Client: One residue stands out at this site, an arginine on a target loop that meets the nanobody's framework, CDR2 and CDR3. The target is a DUF493 domain-containing protein from Gammaproteobacteria.

Target sequence: MGKRLGNGNGSQHEDLIEFPCKYEVKAMGLKSVRFEALVQEIVSRHIGATDLRATQSRSSRNDRYVSITCIVWVTSREQLERIYGDLRDCPEVLMTL

Starting nanobody: QVQLQESGGGLVQPGGSLRLSCAASGRTSDIKAMGWFRQAPGKGREFVASINLIEGSTDYTDSVKGRFTISRDNAKNTMYLQMNNLKPEDTATYYCARLENPFFPDDLEYVAHWGQGTQVTVSS

Computed backbone of the complex, before any changes:
């Protein structure tokens, strides 16, 4: 499938995303008490009040890292690009997908 | 594109050793993590070992810890899996993998490329 904005290298298939849609925004960082809330805050800046549909957290095998998945309703590519831009600018976010 | 080719499989008696190789070719300059997975007949692919090529860390599934060692030769773009003290339960097709996510190396969703596999059979 290769249709993901957050990979950094997946751009050649990004034109096939049809909006509006549900999208899974993933951010990884070191496990901390604050990381999930930080990711939710960044994502929520760019979407409507009811558009954060779910948040999921998963720890890595070595329990050092966590992946936060925000399932969002988005209406445009520009909205997703703003979300990923802010995530990439956040020092605590080690990787987005 | 990255292409991965495994070699070094074979038939070995219990307690024996094998060294698997995975040669990477194509666009290899941005590979940040690699791993080995295996698949026994009738089962899904399972994580065996990984190496994070940026920080140098390795991870192993519990059943192979102390027996298997993953390593890489950057000059040759080749990853290795040294398998010692092999047991019948290690019998499987072993797959080399390029990993998209070095933080979750055991997650099949994040395997970017698979090799074609090499058979390891441990039998007396």
């Amino acid at each position: 499938m290769g249709k993901r904005l957050g990979n950094g290298n997946g751009s050649q298939h990004e034109d096939l995303i049809e909006f509006p849609c549900k999208y899974e925004v993933k951010a990884m960082g070191l496990k901390s008490v604050r990381f999930e809330a930080l990711v939710q805050e960044i994502v929520s800046r760019h979407i409507g009040a009811t558009d954060l549909r779910a948040t999921q957290s998963r720890s890595s095998r070595n329990d050092r890292y966590v992946s936060i998945t925000c399932i969002v309703w988005v209406t445009s590519r520009e909205q997703l690009e703003r979300i990923y831009g802010d995530l990439r600018d956040c020092p605590e976010v080690l990787m987005t997908l | 594109q990255v292409q991965l080719q495994e070699s070094g499989g074979g038939l070995v008696q219990p307690g024996g050793s094998l060294r698997l190789s995975c040669a990477a070719s194509g666009r290899t300059s941005d590979i940040k993590a690699m791993g080995w997975f295996r698949q026994a007949p009738g089962k899904g692919r399972e994580f065996v070992a990984s190496i994070n090529l940026i920080e140098g860390s390795t991870d192993y599934t519990d059943s192979v810890k102390g027996r298997f060692t993953i390593s890489r030769d950057n000059a040759k773009n080749t990853m290795y899996l040294q398998m010692n003290n092999l047991k019948p339960e290690d019998t499987a097709t072993y797959y080399c993998a390029r990993l998209e996510n070095p933080f979750f190396p055991d997650d099949l969703e994040y395997v970017a490329h698979w090799g074609q596999g090499t058979q390891v059979t441990v039998s007396s």

What surrounds that arginine?

Consultant: Every structure and outcome here is computed, and nothing is measured. Numbering runs sequentially along each chain. The arginine is the target's R61, which forms a salt bridge with binder D59, hydrogen bonds to the backbone of binder Y60, and lies against binder F47 and D106. The nanobody's CDR3 also reaches across the target's neighboring strands.

Client: What does D59G+F103A+D107S do?

Consultant: It is predicted to destabilize the complex severely, with no reliable placement of the binder. Originally, binder D59 and D107 pair with target R61 and R58, while F103 rests on target Y65, L94 and M95. The smaller replacements remove both charges and the ring, so the losses cannot be separated.

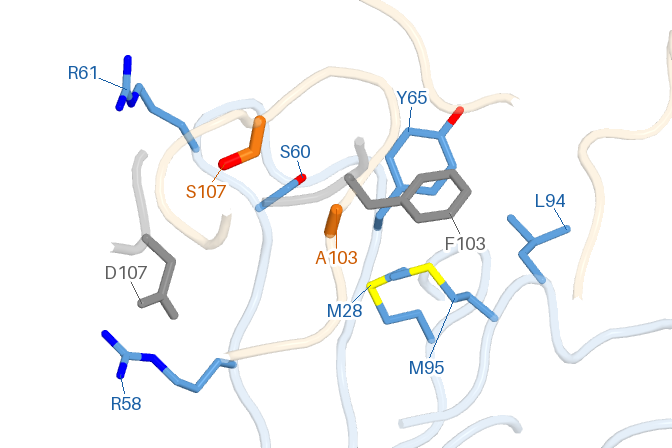
F103A and D107S near target R58, Y65, L94 and M95, with old side chains gray, new ones orange and target residues blue. Each close-up shows one of several predicted models, with close polar atoms joined by dashes; the text goes by what most predictions agree on, which may be fewer bonds.

Client: And D30N+F103Q+D106G?

Consultant: This variant is far less likely to bind, by the model, and has no dependable pose. Binder D30, in CDR1, has no lasting contact to lose. Glutamine at 103 would put a polar amide on a largely hydrophobic patch, and glycine at 106 removes a side chain lying against target R61. Either could contribute.

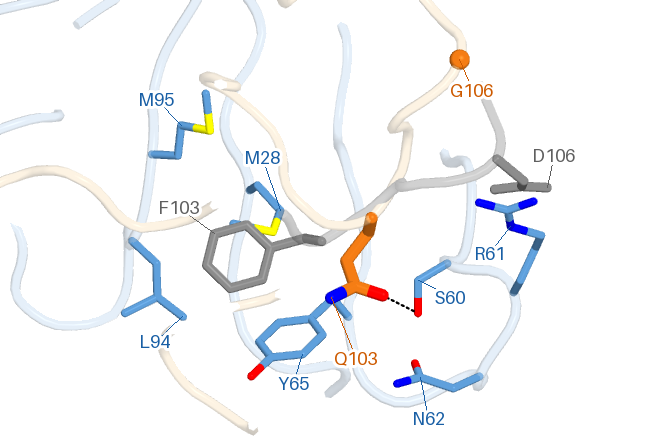
F103Q and D106G near target R61, Y65, L94 and M95.

Client: What about F103Y?

Consultant: That is computed to be favorable, and it becomes the working design. Tyrosine keeps the ring against target Y65, L94 and M95, and binder D59 now packs against target R61 as well as pairing with its charge. The added hydroxyl has no evident hydrogen bond partner, so a subtle improvement in fit is only an inference.

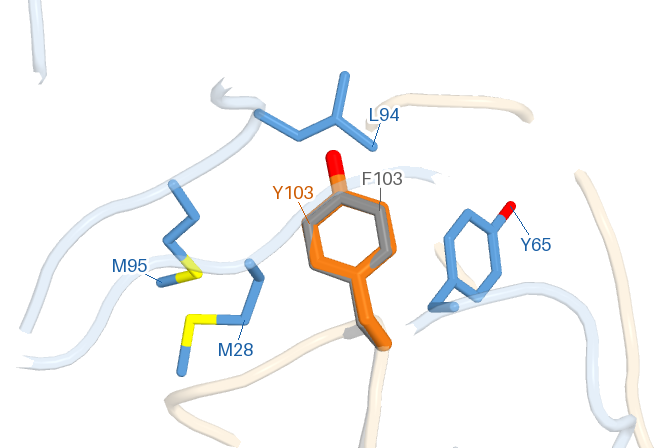
F103Y beside target M28, Y65, L94 and M95.

Client: How does E100Q+N101Y+F104M fare?

Consultant: The model makes it much less likely to bind and cannot place it with confidence. In the working design, binder E100 grazes target M95, N101 packs against it, and F104 nestles among target M28, R58, S59, S60, V66 and S67. Crowding by tyrosine or the loss of the flat ring at 104 could each be responsible.

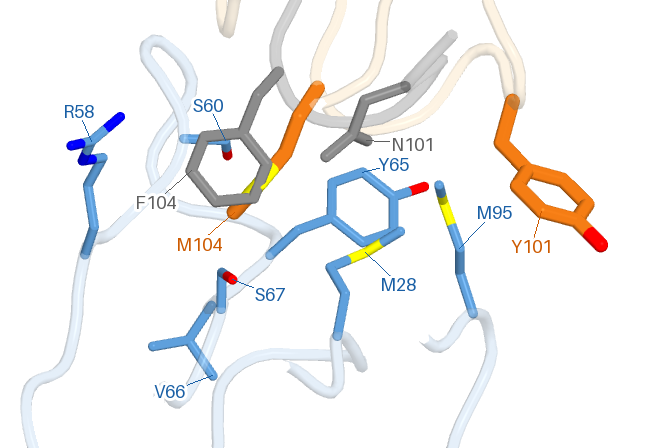
F104M and N101Y near target M28, R58, S67 and M95.

Client: What happens with E109R?

Consultant: It is computed to be about neutral, so the working design stays. The binder's glutamate has no persistent target contact, while the arginine comes near target R58. Like charges should repel, but a long, flexible side chain may have room to ease that.

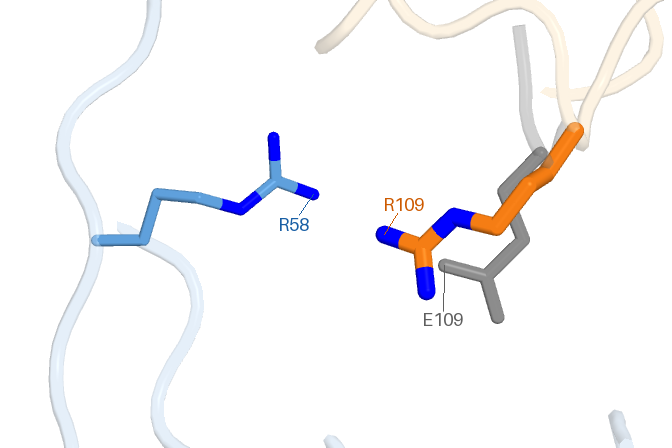
E109R near target R58.

Client: And E100D?

Consultant: Predicted stability is essentially unchanged, and the substitution is not kept. Aspartate retains the charge on a shorter side chain and, like glutamate, only brushes target M95. Little seems to depend on that extra length.

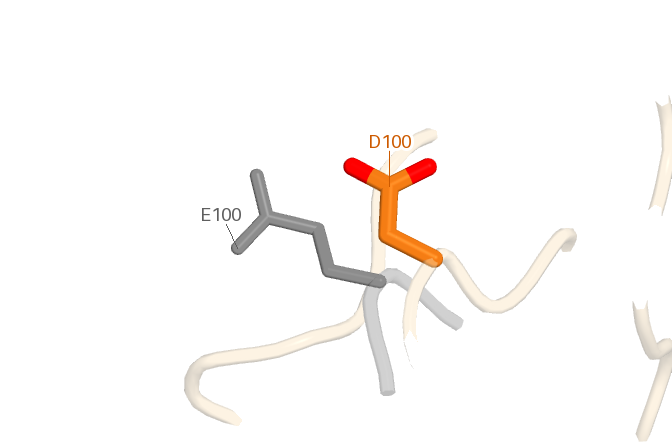
E100D, with no target residue close enough to be drawn.

Client: What comes of K32L+F104R+D106Y?

Consultant: The combination is computed to be highly unfavorable, leaving no trustworthy pose. Binder K32, in CDR1, makes no regular contact. Arginine at 104 would bring positive charge beside target R58, while tyrosine at 106 replaces an acid next to target R61. Both seem poorly matched to this basic surface.

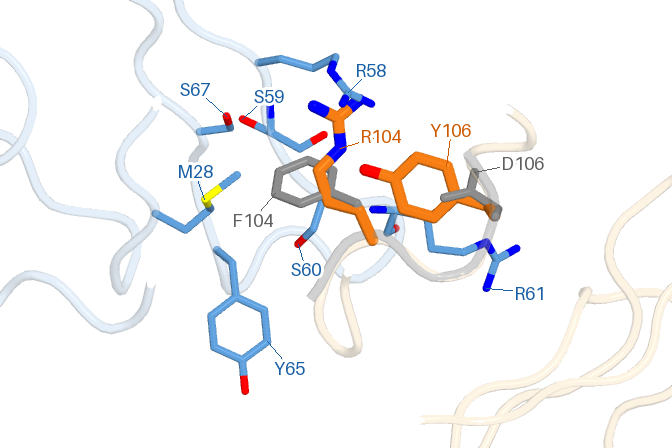
F104R and D106Y, laid onto the earlier design's pose, near target M28, R58 and R61.

Client: How about P102M+D106Q+D107L?

Consultant: A large destabilization of the complex is predicted, and the binding geometry is uncertain. Binder P102 lies against target M95, D106 against R61, and D107 forms the salt bridge to R58. The variant removes two acids facing arginines, along with a proline that may hold CDR3 in shape.

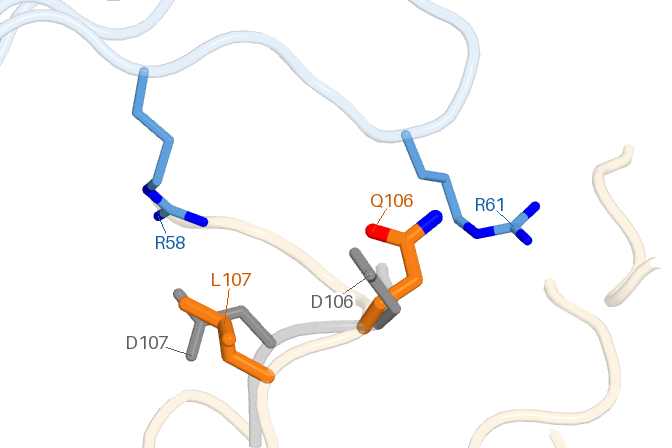
D107L and D106Q, laid onto the earlier design's pose, near target R58 and R61.

Client: What does N101F do?

Consultant: Binding becomes far less likely, by the model, with no convincing pose. The binder's asparagine packs against target M95, and a phenylalanine might seem a natural partner for methionine. The result suggests that the ring is too bulky here, or that the loop needs the small polar side chain.

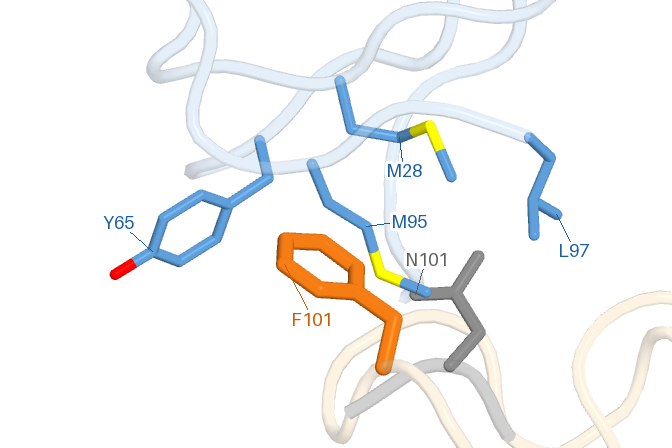
N101F near target M28, Y65, M95 and L97.

Client: And F104E+D107K+Y110W?

Consultant: It is predicted to destabilize the complex greatly. Binder E104 still touches target M28 and forms a salt bridge with R58, but loses the ring's packing on S59, S60, V66 and S67. Binder K107 replaces a salt bridge to R58 with a like charge, and W110 rests on target L97 as the tyrosine does. Binder E109 also pairs with R58, yet the new bridges apparently cannot make up for the losses.

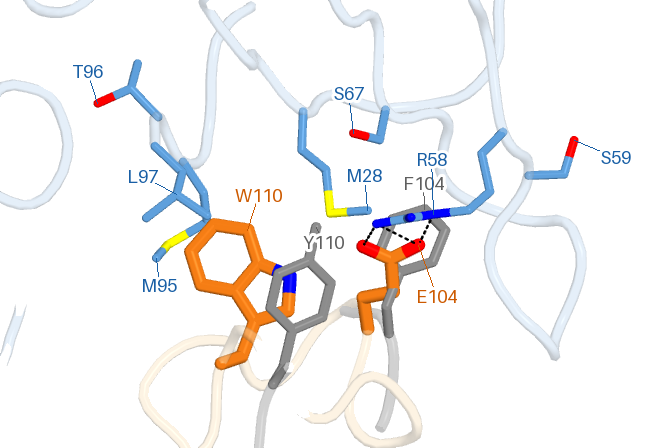
F104E and Y110W near target M28, R58, S67 and L97.

Client: What is the result for D59E+F104Y+Y110W?

Consultant: These substitutions are computed to be very unfavorable together, and no pose is well supported. Each keeps its chemical class but adds size: binder 59 at target R61, 104 in the hollow beside target R58, and 110 on target L97. A tight fit at any of them could explain it.

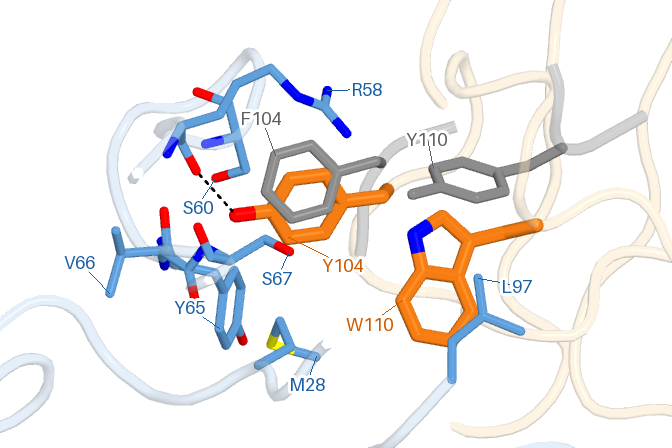
F104Y and Y110W near target M28, R58, V66 and L97.

Client: What about G56N+E100D+E109R?

Consultant: This variant is predicted to stabilize the complex, and all three substitutions join F103Y in the working design. The contacts do not explain the gain. Binder 56, in CDR2, has no stable target contact before or after, D100 still skims target M95, and R109 sits near the like charge of target R58. E100D and E109R are each neutral alone, but G56N never appears alone, so the benefit belongs to the combination.

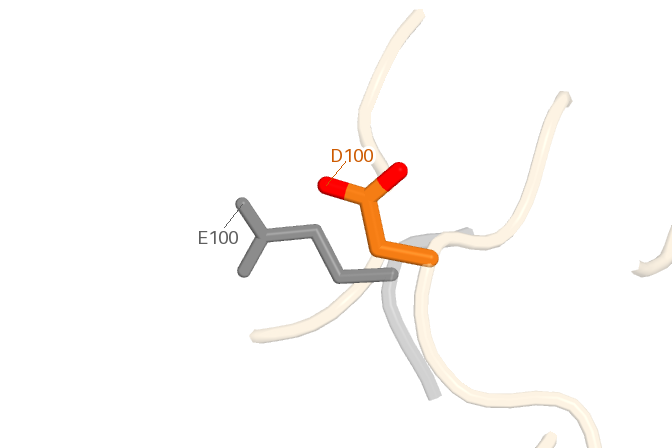
E100D, with no target residue near enough to appear.

Client: How does D59N+D100E+F104M compare?

Consultant: By the model, it is much less likely to bind. Binder N59 keeps only a hydrogen bond to target R61, E100 remains marginal, and M104 holds target S59, S60, V66 and S67 but loses M28 and R58. Elsewhere, binder D106 gains a salt bridge to R61, Y103 reaches M28, and P102 replaces N101 against target M95. That rearrangement seems insufficient to offset the missing ring and charge.

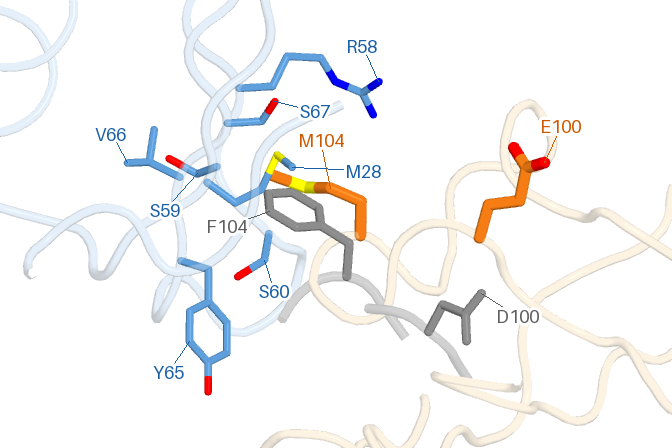
F104M and D100E, with target M28, R58, S60, V66 and S67.

Client: And F104L?

Consultant: The substitution is computed to be strongly unfavorable. Leucine touches target R58, S60 and S67 but gives up M28, S59 and V66. Binder N101 shifts from target M95 to L97, while binder K32 and P102 settle against M95. With only one residue changed, this suggests that hydrophobicity is not enough, and that the site needs phenylalanine's broad, flat shape.

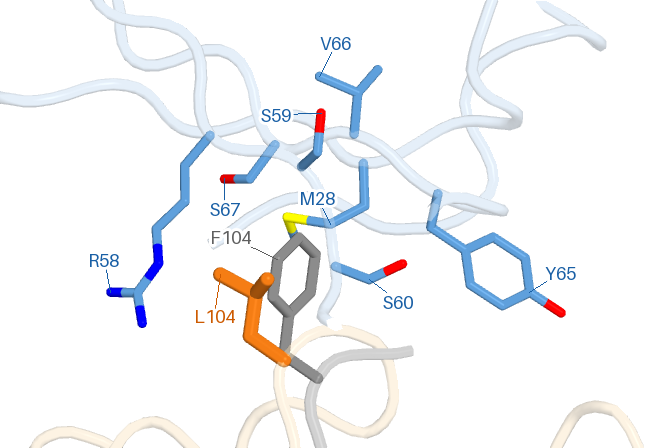
F104L among target M28, R58, S59, S60, V66 and S67.

Client: What does P102V+Y103L+D106G give?

Consultant: The prediction is a far less stable complex, without a reliable pose. Binder P102 now only grazes target M95, but valine would loosen its backbone constraint. Leucine removes the ring on target Y65, L94 and M95, and glycine drops the side chain against target R61. Their separate costs are unknown.

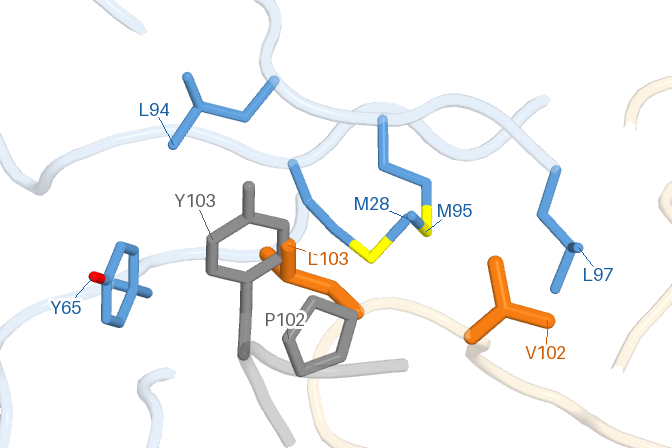
Y103L and P102V near target Y65, L94 and M95.

Client: How about Y103T+F104Y+D106E?

Consultant: It is computed to be markedly unfavorable, and the binder's position is unresolved. Threonine would cover much less of target Y65, L94 and M95 than tyrosine does. A hydroxyl at 104 may crowd the hollow near target V66, and glutamate lengthens the acid beside target R61. No single cause can be picked out.

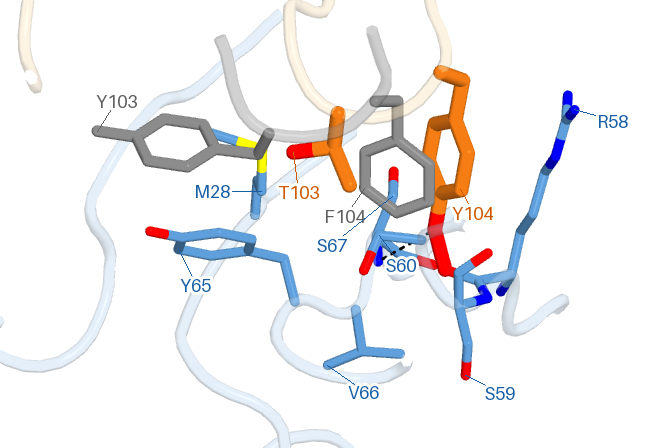
F104Y and Y103T near target R58, Y65, V66 and M95.

Client: And N52T+Y103L+D107E?

Consultant: The model finds it far less likely to bind and offers no credible pose. Binder N52, in CDR2, lightly touches target Y65, Y103 packs there, and D107 pairs with target R58. Glutamate keeps the charge but changes its reach. Losing the ring at 103 is a plausible cause, though it is not isolated.

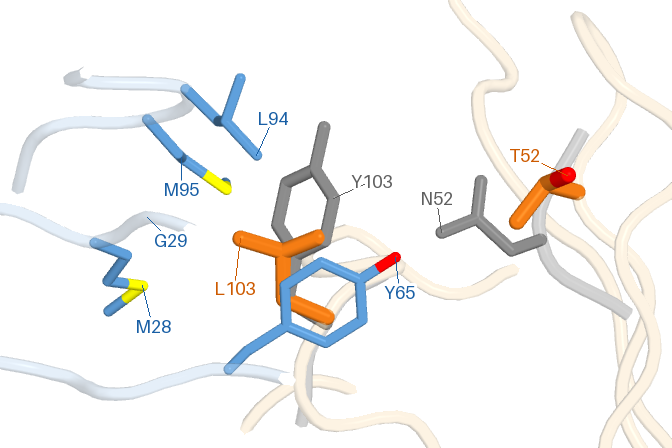
Y103L and N52T near target Y65, L94 and M95.

Client: Which design is best overall?

Consultant: The one carrying G56N+E100D+F103Y+E109R. It is much more likely to bind than the start, by the model, although confidence in its interface is moderate. In that complex, the unchanged binder E55 also forms a salt bridge with target R64 and hydrogen bonds to and packs against target Y65.

Final nanobody: QVQLQESGGGLVQPGGSLRLSCAASGRTSDIKAMGWFRQAPGKGREFVASINLIENSTDYTDSVKGRFTISRDNAKNTMYLQMNNLKPEDTATYYCARLDNPYFPDDLRYVAHWGQGTQVTVSS

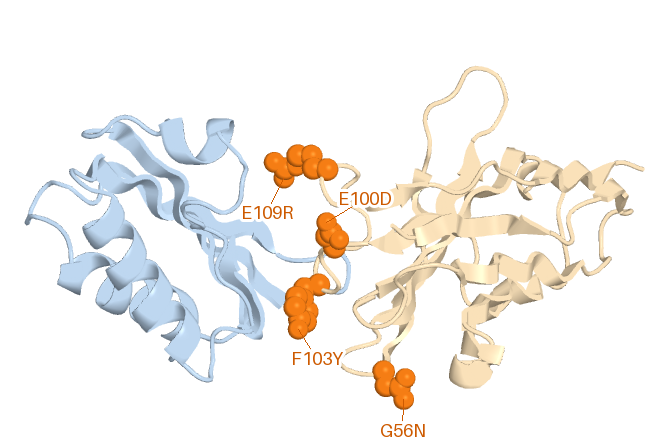
The whole final complex, with the target pale blue, the binder pale orange and side chains that differ from the start as orange spheres.

Client: So what does this target want from a binder?

Consultant: The predictions favor two adjacent aromatic rings in CDR3. Binder 103 covers target Y65, L94 and M95, with tyrosine preferred over phenylalanine. Binder 104 favors phenylalanine, spanning target M28, R58 to S60, V66 and S67. Leucine there is predicted to cost heavily, and every other replacement appears only in poorly performing combinations.

Around those rings, the predictions favor acids facing the target's arginines: binder D59 and D106 at R61, D107 at R58, and E55 at R64. That rests on contacts and combined substitutions, since none of these acids is changed alone. Binder F47 and Y60 support target R61, and Y110 covers target L97. Binder 100 accepts either acid, and 109 tolerates a charge reversal. The predictions argue against a bulky ring in place of binder N101, against giving up either aromatic, and against stripping acids from beside the target's arginines.